# Minibinder interactions with a nucleoside 2-deoxyribosyltransferase

The target was nucleoside 2-deoxyribosyltransferase from Alphaproteobacteria.

Target sequence: MNTVYLAGPISGLNYQGATDWRDYAREVLAANGIKGLSPMRGKSALAGLDKLGHKPEDCGHLAHLTPLATQRGVMTRDRFDATRCDVLLVNFLGATAVSMGTVMEIAWADNCRIPIVCAMELGNVHEHIMLCEAIGYRVDTLESALDIVVSILG

Starting binder sequence: MRKYPNMTPEDEERLALLILRIFRKLQAAMGGGGEEIDYETARNYLEVFLELSKDFYGFRNFMLKYFRELLTEEDIRLLEEFARKYQ

The predicted pose of the binder on its target:
């Protein structure tokens, strides 16, 4: 079964802001026989938090909720997903702060020759990242990005 | 660094500081928004980059491919030093 890693900012968002678009994407992909890999999977214990952090001190108190939320746990699975998926789908829509984690995942996936599809509006803070040569397909809506992903894997 | 158990703490710090400088330059080039990257985060990313690279030659090539514009000539010489030193 083909897999798509659902990359995009998490830090600074509440649980819903990090999961709603990923749940939608997973449903669209599943209707086409494709498995969407969410970095939020198995982390429903975080649903009560107003804001997700990525600082070491932020991760420390989250360890009692799930080991997948520790800094090492996040790095371990995100690296695995981003380097072993069939397509990297990056959603930068609405992002106003730089997501270094997502930028690094783009570099990792491209280094593994994984196609990258990116949804990003004009004027986004990520528009001029140095890794734009690694992004094979850039569109300005999530729906268009998912259409491309399905076309690559269909 | 797990992949390079012979690496001295001094050499580890030199590479981690290179990663830190690159991340800070990248963040500044994109308007300075977002969370400031600290040394421990840079060190964690260094470990990932080394694990994903076959050897230091591969690591140098990765850094040149994705971060060339942020690397000084001194940074490049450092990467080449490590490629020779840690076969």
């Amino acid at each position: 079964m083909n897999t798509v890693y659902l990359a995009g900012p998490i830090s600074g968002l509440n649980y819903q802001g990090a999961t709603d678009w990923r749940d939608y994407a997973r449903e669209v992909l599943a209707a086409n026989g494709i498995k969407g890999l969410s970095p939020m999977r198995g982390k429903s214990a975080l649903a009560g938090l107003d804001k997700l952090g990525h600082k070491p001190e932020d991760c420390g108190h989250l360890a009692h909720l799930t080991p997948l939320a520790t800094q090492r746990g996040v790095m371990t699975r995100d690296r695995f997903d981003a380097t072993r998926c069939d397509v990297l789908l990056v959603n930068f829509l609405g992002a106003t702060a730089v997501s270094m984690g997502t930028v690094m995942e783009i570099a990792w996936a491209d280094n593994c020759r994984i196609p990258i599809v990116c949804a990003m509006e004009l004027g986004n803070v990520h528009e001029h990242i140095m890794l734009c040569e690694a992004i094979g397909y850039r569109v300005d809506t999530l729906e268009s990005a998912l259409d491309i992903v399905v076309s690559i894997l269909g | 660094m797990r992949k390079y158990p012979n690496m001295t703490p001094e050499d580890e710090e030199r590479l981690a500081l290179l990663i830190l400088r690159i991340f800070r330059k990248l963040q500044a080039a994109m308007g300075g928004g977002g969370e400031e990257i600290d040394y421990e985060t840079a060190r964690n990313y260094l470990e990932v980059f080394l694990e994903l690279s076959k050897d230091f030659y591969g690591f140098r090539n990765f850094m040149l491919k994705y971060f060339r514009e942020l690397l000084t000539e001194e940074d490049i010489r450092l990467l080449e030093e490590f490629a020779r030193k840690y076969q």

All structures and binding effects below were computed, and only experiments could confirm them.

## Binder helix 3 and neighbouring positions

Round 1 changed binder Phe62 to His and Glu69 to Ile. Phe62 had rested against the target's Ala107 and Asn111, while Glu69 grazed its Met130. The predicted complex appeared less stable than with the parent sequence, the best design so far. No reliable binding arrangement emerged, leaving the cause unclear.

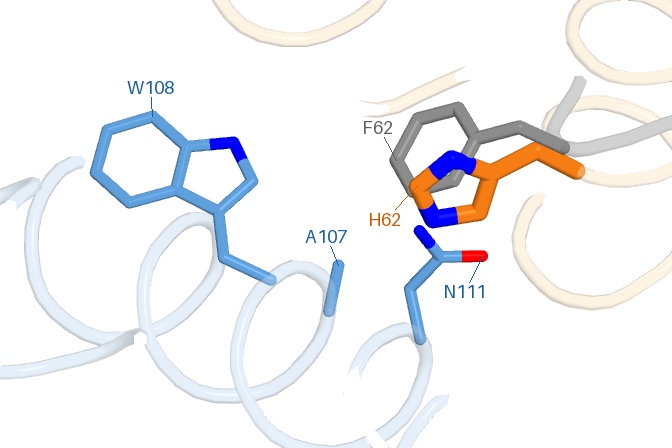
Phe62 to His beside Ala107, Trp108 and Asn111, with the old side chain gray, the new orange and target residues blue. These views use one predicted model apiece and draw its polar contacts as dashes; the text goes by what most predictions agree on, which may be fewer bonds.

Round 2 changed Lys65 to Phe and Tyr66 to Met. Lys65 had formed a salt bridge with target Asp110, and Tyr66 had hydrogen-bonded to Asp110 and the Asn111 backbone. The variant was predicted to perform far worse and could not be placed reliably. Neither replacement could supply those polar bonds, a plausible cause.

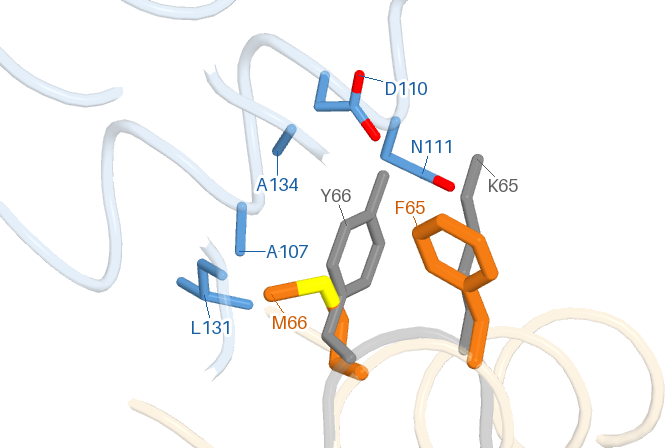
Lys65 to Phe and Tyr66 to Met, overlaid on the parent pose near Asp110 and Asn111.

Round 3 changed Val48 to Ala in helix 2, facing target Met75, Arg79 and Trp108. Modelled binding moved upward, and this became the parent sequence. Alanine kept the same neighbours, while binder Asp38 gained a salt bridge to target Lys55 and binder Glu51 lost one to Arg79. Alanine may have suited the helix better than β-branched valine.

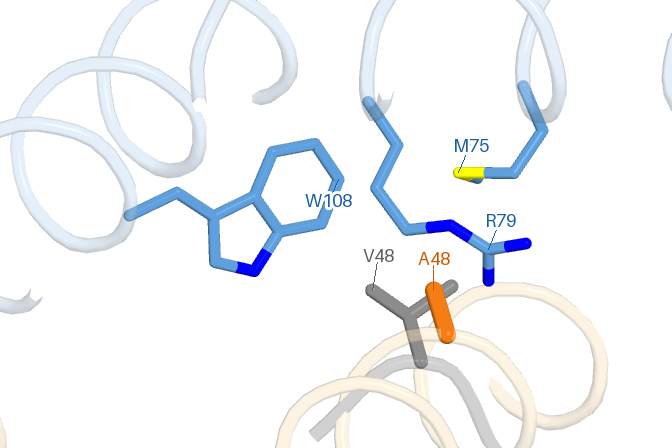
Val48 to Ala beside Met75, Arg79 and Trp108.

Round 4 changed Leu52 to Ala and Phe62 to Lys. Both had touched target Trp108, with Leu52 also reaching Arg79 and Thr83. The predicted hold was far looser, with no dependable docking. Lost hydrophobic cover over Trp108 may have been responsible.

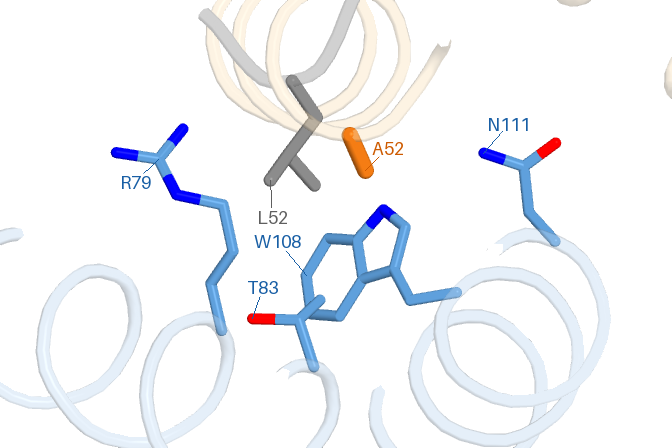
Leu52 to Ala near Arg79, Thr83 and Trp108.

Round 5 changed Met30 to Phe and Phe62 to Tyr. Met30 had nestled against target Val98, His126 and Ile129, and Phe62 against Ala107, Trp108 and Asn111. On this prediction, the pair would make binding much weaker. The complex was too uncertain to interpret, although either larger side chain might have crowded its site.

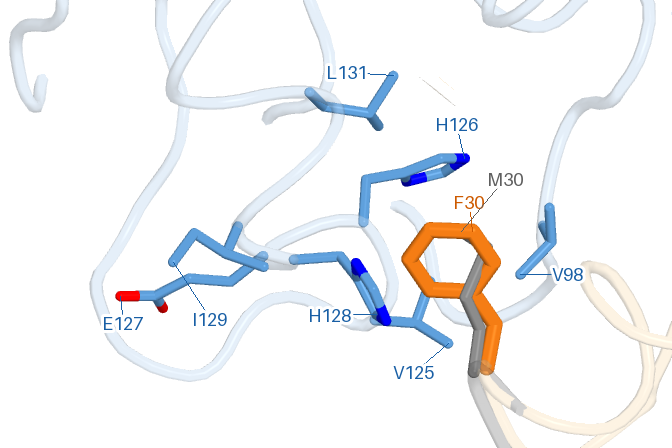
Met30 to Phe near Val98, His126 and Ile129.

## The target's methionine-rich face

Round 6 changed Leu26 to Met and Phe49 to Met. Leu26 had touched target Met100, and Phe49 both Met104 and Trp108. The modelled complex appeared far more stable, and both mutations were carried forward. Met26 added contact with target Met130, while Met49 retained only Met104. Binder Gln27 settled against target Val98 and Met100, and the Glu51 salt bridge returned. Flexible side chains may have allowed closer seating.

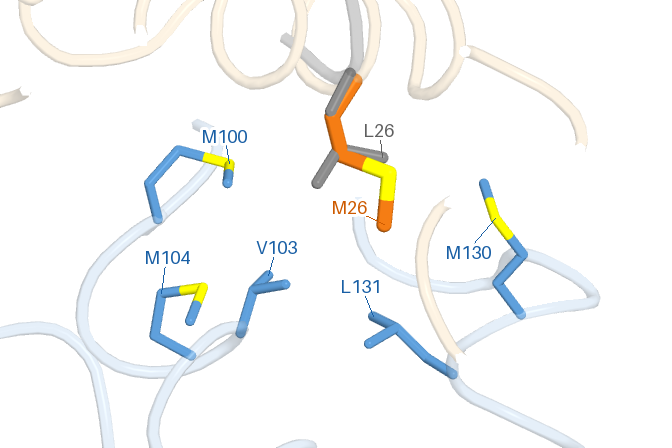
Leu26 to Met near Met100, Met104 and Met130.

Round 7 changed Glu47 to Asp and Ala48 to Leu. Glu47 had brushed target Arg72 and Arg79, and Ala48 had met Met75, Arg79 and Trp108. Predicted performance was on par with the parent sequence, which was retained. Asp47 formed a salt bridge with Arg72, and Leu48 kept alanine's neighbours, but contacts elsewhere were lost, perhaps cancelling any gain. Position 48 apparently had room for more than alanine.

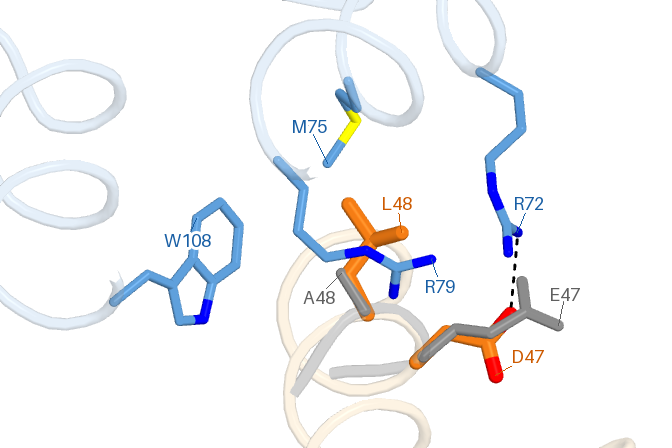
Glu47 to Asp and Ala48 to Leu beside Arg72, Met75, Arg79 and Trp108.

Round 8 changed Tyr45 to Leu, replacing a ring that lay against target Met75, Met104 and Trp108. Computed binding moved downward. Leucine only skimmed the two methionines, suggesting that it could not fill the space.

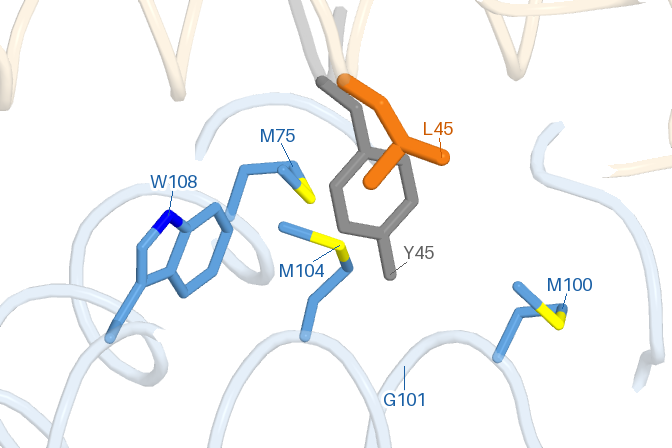
Tyr45 to Leu among Met75, Met104 and Trp108.

Round 9 changed the same Tyr45 to Val. The modelled hold was looser than that of the parent sequence. Of the ring's partners, valine kept only target Met104, again pointing to a need for reach and breadth.

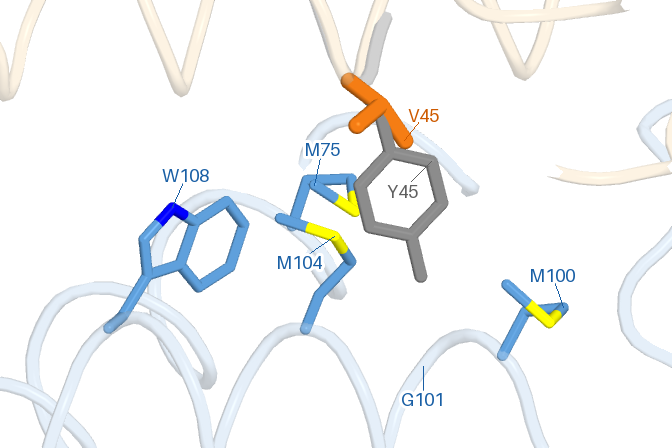
Tyr45 to Val among Met75, Met104 and Trp108.

## Polar margins and the hydrophobic centre

Round 10 changed Thr41 to Glu and Leu52 to Asn. Thr41 had hydrogen-bonded to target Gln71, and Leu52 had touched Arg79, Thr83 and Trp108. Together, the mutations were expected to make binding stronger, and this became the parent sequence. Glu41 hydrogen-bonded to target His54, and Asn52 stayed against Arg79 and Trp108. Binder Gly33 and Tyr45 gained hydrogen bonds to the backbones of target Thr96 and Gly101, respectively. These bonds may have explained the gain, though neither mutation was tested alone.

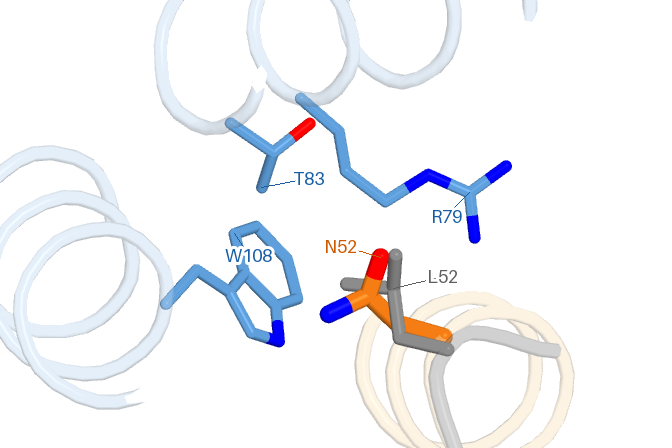
Leu52 to Asn beside Arg79, Thr83 and Trp108.

Round 11 changed Met30 to Ile and Tyr45 to Ile. Met30 had contacted target Val98, Val125, His126 and Ile129, while Tyr45 spanned Met75, Met100, Gly101 and Met104. The predicted complex appeared far less stable. Ile30 traded His126 for His128, and Ile45 merely grazed Met75, without the bond to Gly101. Rounds 8 and 9 made the missing tyrosine a likely contributor.

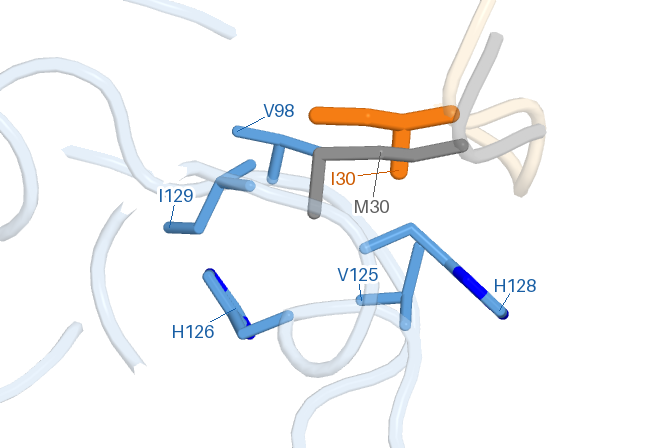
Met30 to Ile among Val98, Val125, His126, His128 and Ile129.

Round 12 changed Tyr66 to Asn and Phe67 to His. Besides its hydrogen bonds, Tyr66 had covered target Ala107 and Leu131, while Phe67 touched Met104. The variant was predicted to perform far worse and found no trustworthy placement. Smaller, more polar residues probably served this nonpolar surface poorly.

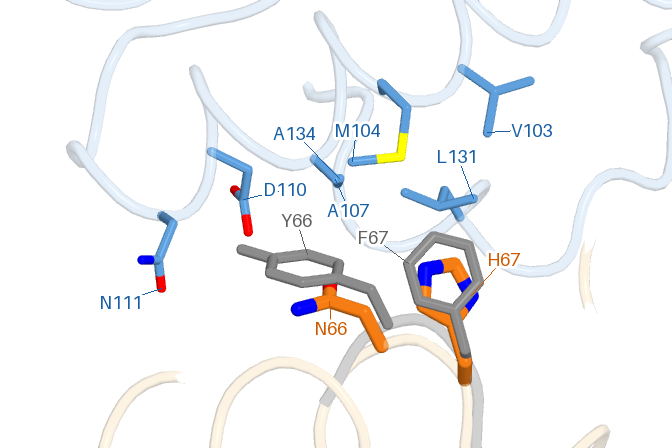
Tyr66 to Asn and Phe67 to His, overlaid on the parent pose near Met104, Ala107, Asp110 and Leu131.

Round 13 changed Arg2 to Tyr and Asp38 to Glu, both in loops. Arg2 had sat near the like-charged target Arg72, and Asp38 had paired with Lys55. Modelled binding moved neither up nor down, so the parent sequence stayed. Tyr2 leaned on Arg72, and Glu38 lost the salt bridge, but binder Glu35 took it over, possibly compensating.

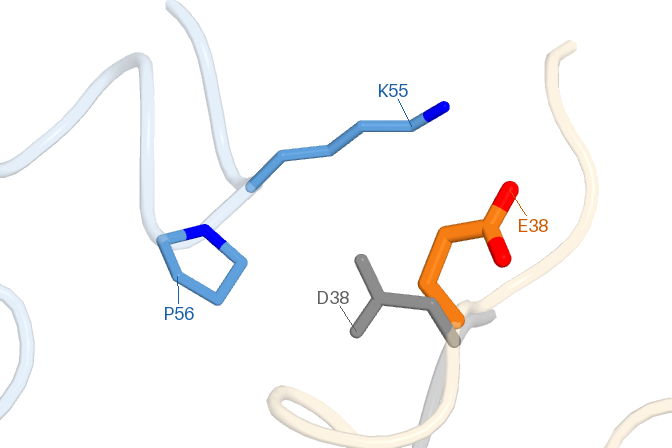
Asp38 to Glu near Lys55 and Pro56.

Round 14 changed Asn44 to Leu and Ala48 to Arg. Asn44 had hydrogen-bonded to target Gln71, and Ala48 had touched Met75 and Trp108. The computed hold was looser. Leu44 lay against Gln71, Arg72 and Met75 without that bond. Arg48 hydrogen-bonded to target Thr76 but approached Arg72 and Arg79, so repulsion may have contributed.

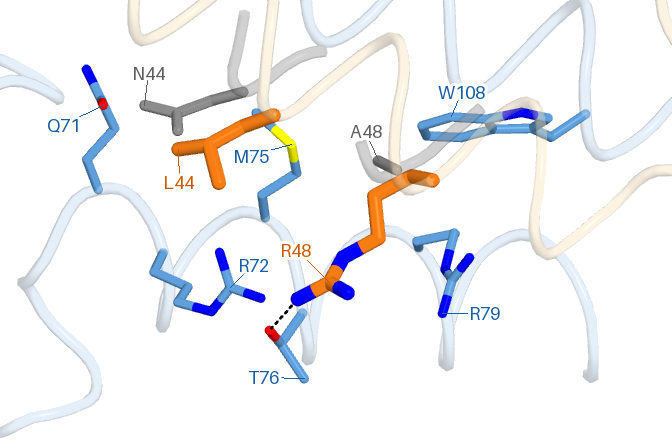
Asn44 to Leu and Ala48 to Arg near Gln71, Arg72, Thr76 and Arg79.

Round 15 changed Met49, which touched target Met104, back to Phe. On this prediction, the reversal would make binding much weaker. The ring regained Trp108, but binder Gly33, Tyr45 and Asn52 lost contacts with target Thr96, Gly101 and Arg79, respectively. Its rigid bulk may have disturbed the wider fit, suggesting that Met49 had mattered in round 6.

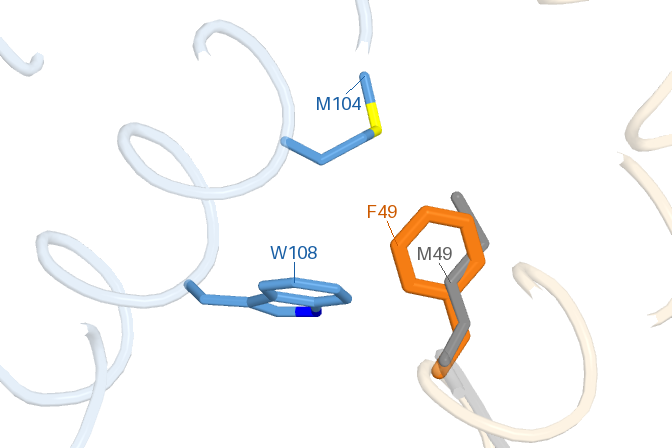
Met49 to Phe beside Met104 and Trp108.

## What the target wants from a binder

The best design came from round 10 and carried Met26, Glu41, Ala48, Met49 and Asn52. It was predicted to bind far better than the starting design, with a confidently modelled interface.

Final binder sequence: MRKYPNMTPEDEERLALLILRIFRKMQAAMGGGGEEIDYEEARNYLEAMLENSKDFYGFRNFMLKYFRELLTEEDIRLLEEFARKYQ

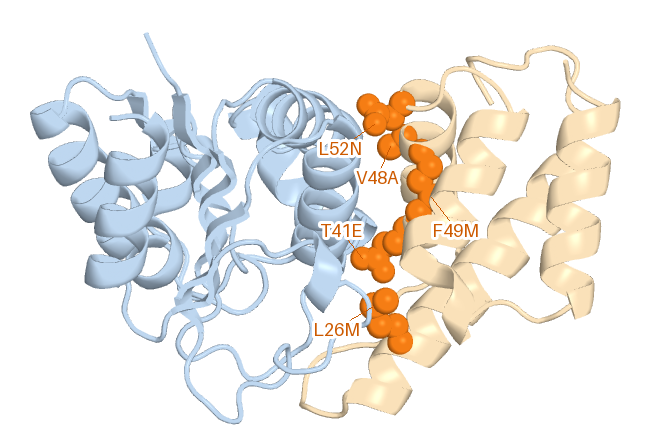
The final complex, with the target pale blue, the binder pale orange and side chains differing from the start as orange spheres.

The predictions favored hydrophobic cover over the target's Met75, Met100, Met104 and Trp108. The clearest evidence, from single mutations, supported a broad tyrosine at binder position 45, flexible methionine at 49 and alanine over valine at 48. Paired mutations supported, less directly, methionines at 26 and 30, aromatic Phe62, Tyr66 and Phe67, and Lys65 opposite target Asp110. At the margins, the favored design placed Glu41 by target His54, Asn52 by Arg79, and acidic residues opposite Lys55, Arg72 and Arg79.

The predictions argued against aliphatic replacements for Tyr45 and phenylalanine at 49 and, more tentatively, against positive charge at 48 or disturbing the aromatic residues of helix 3.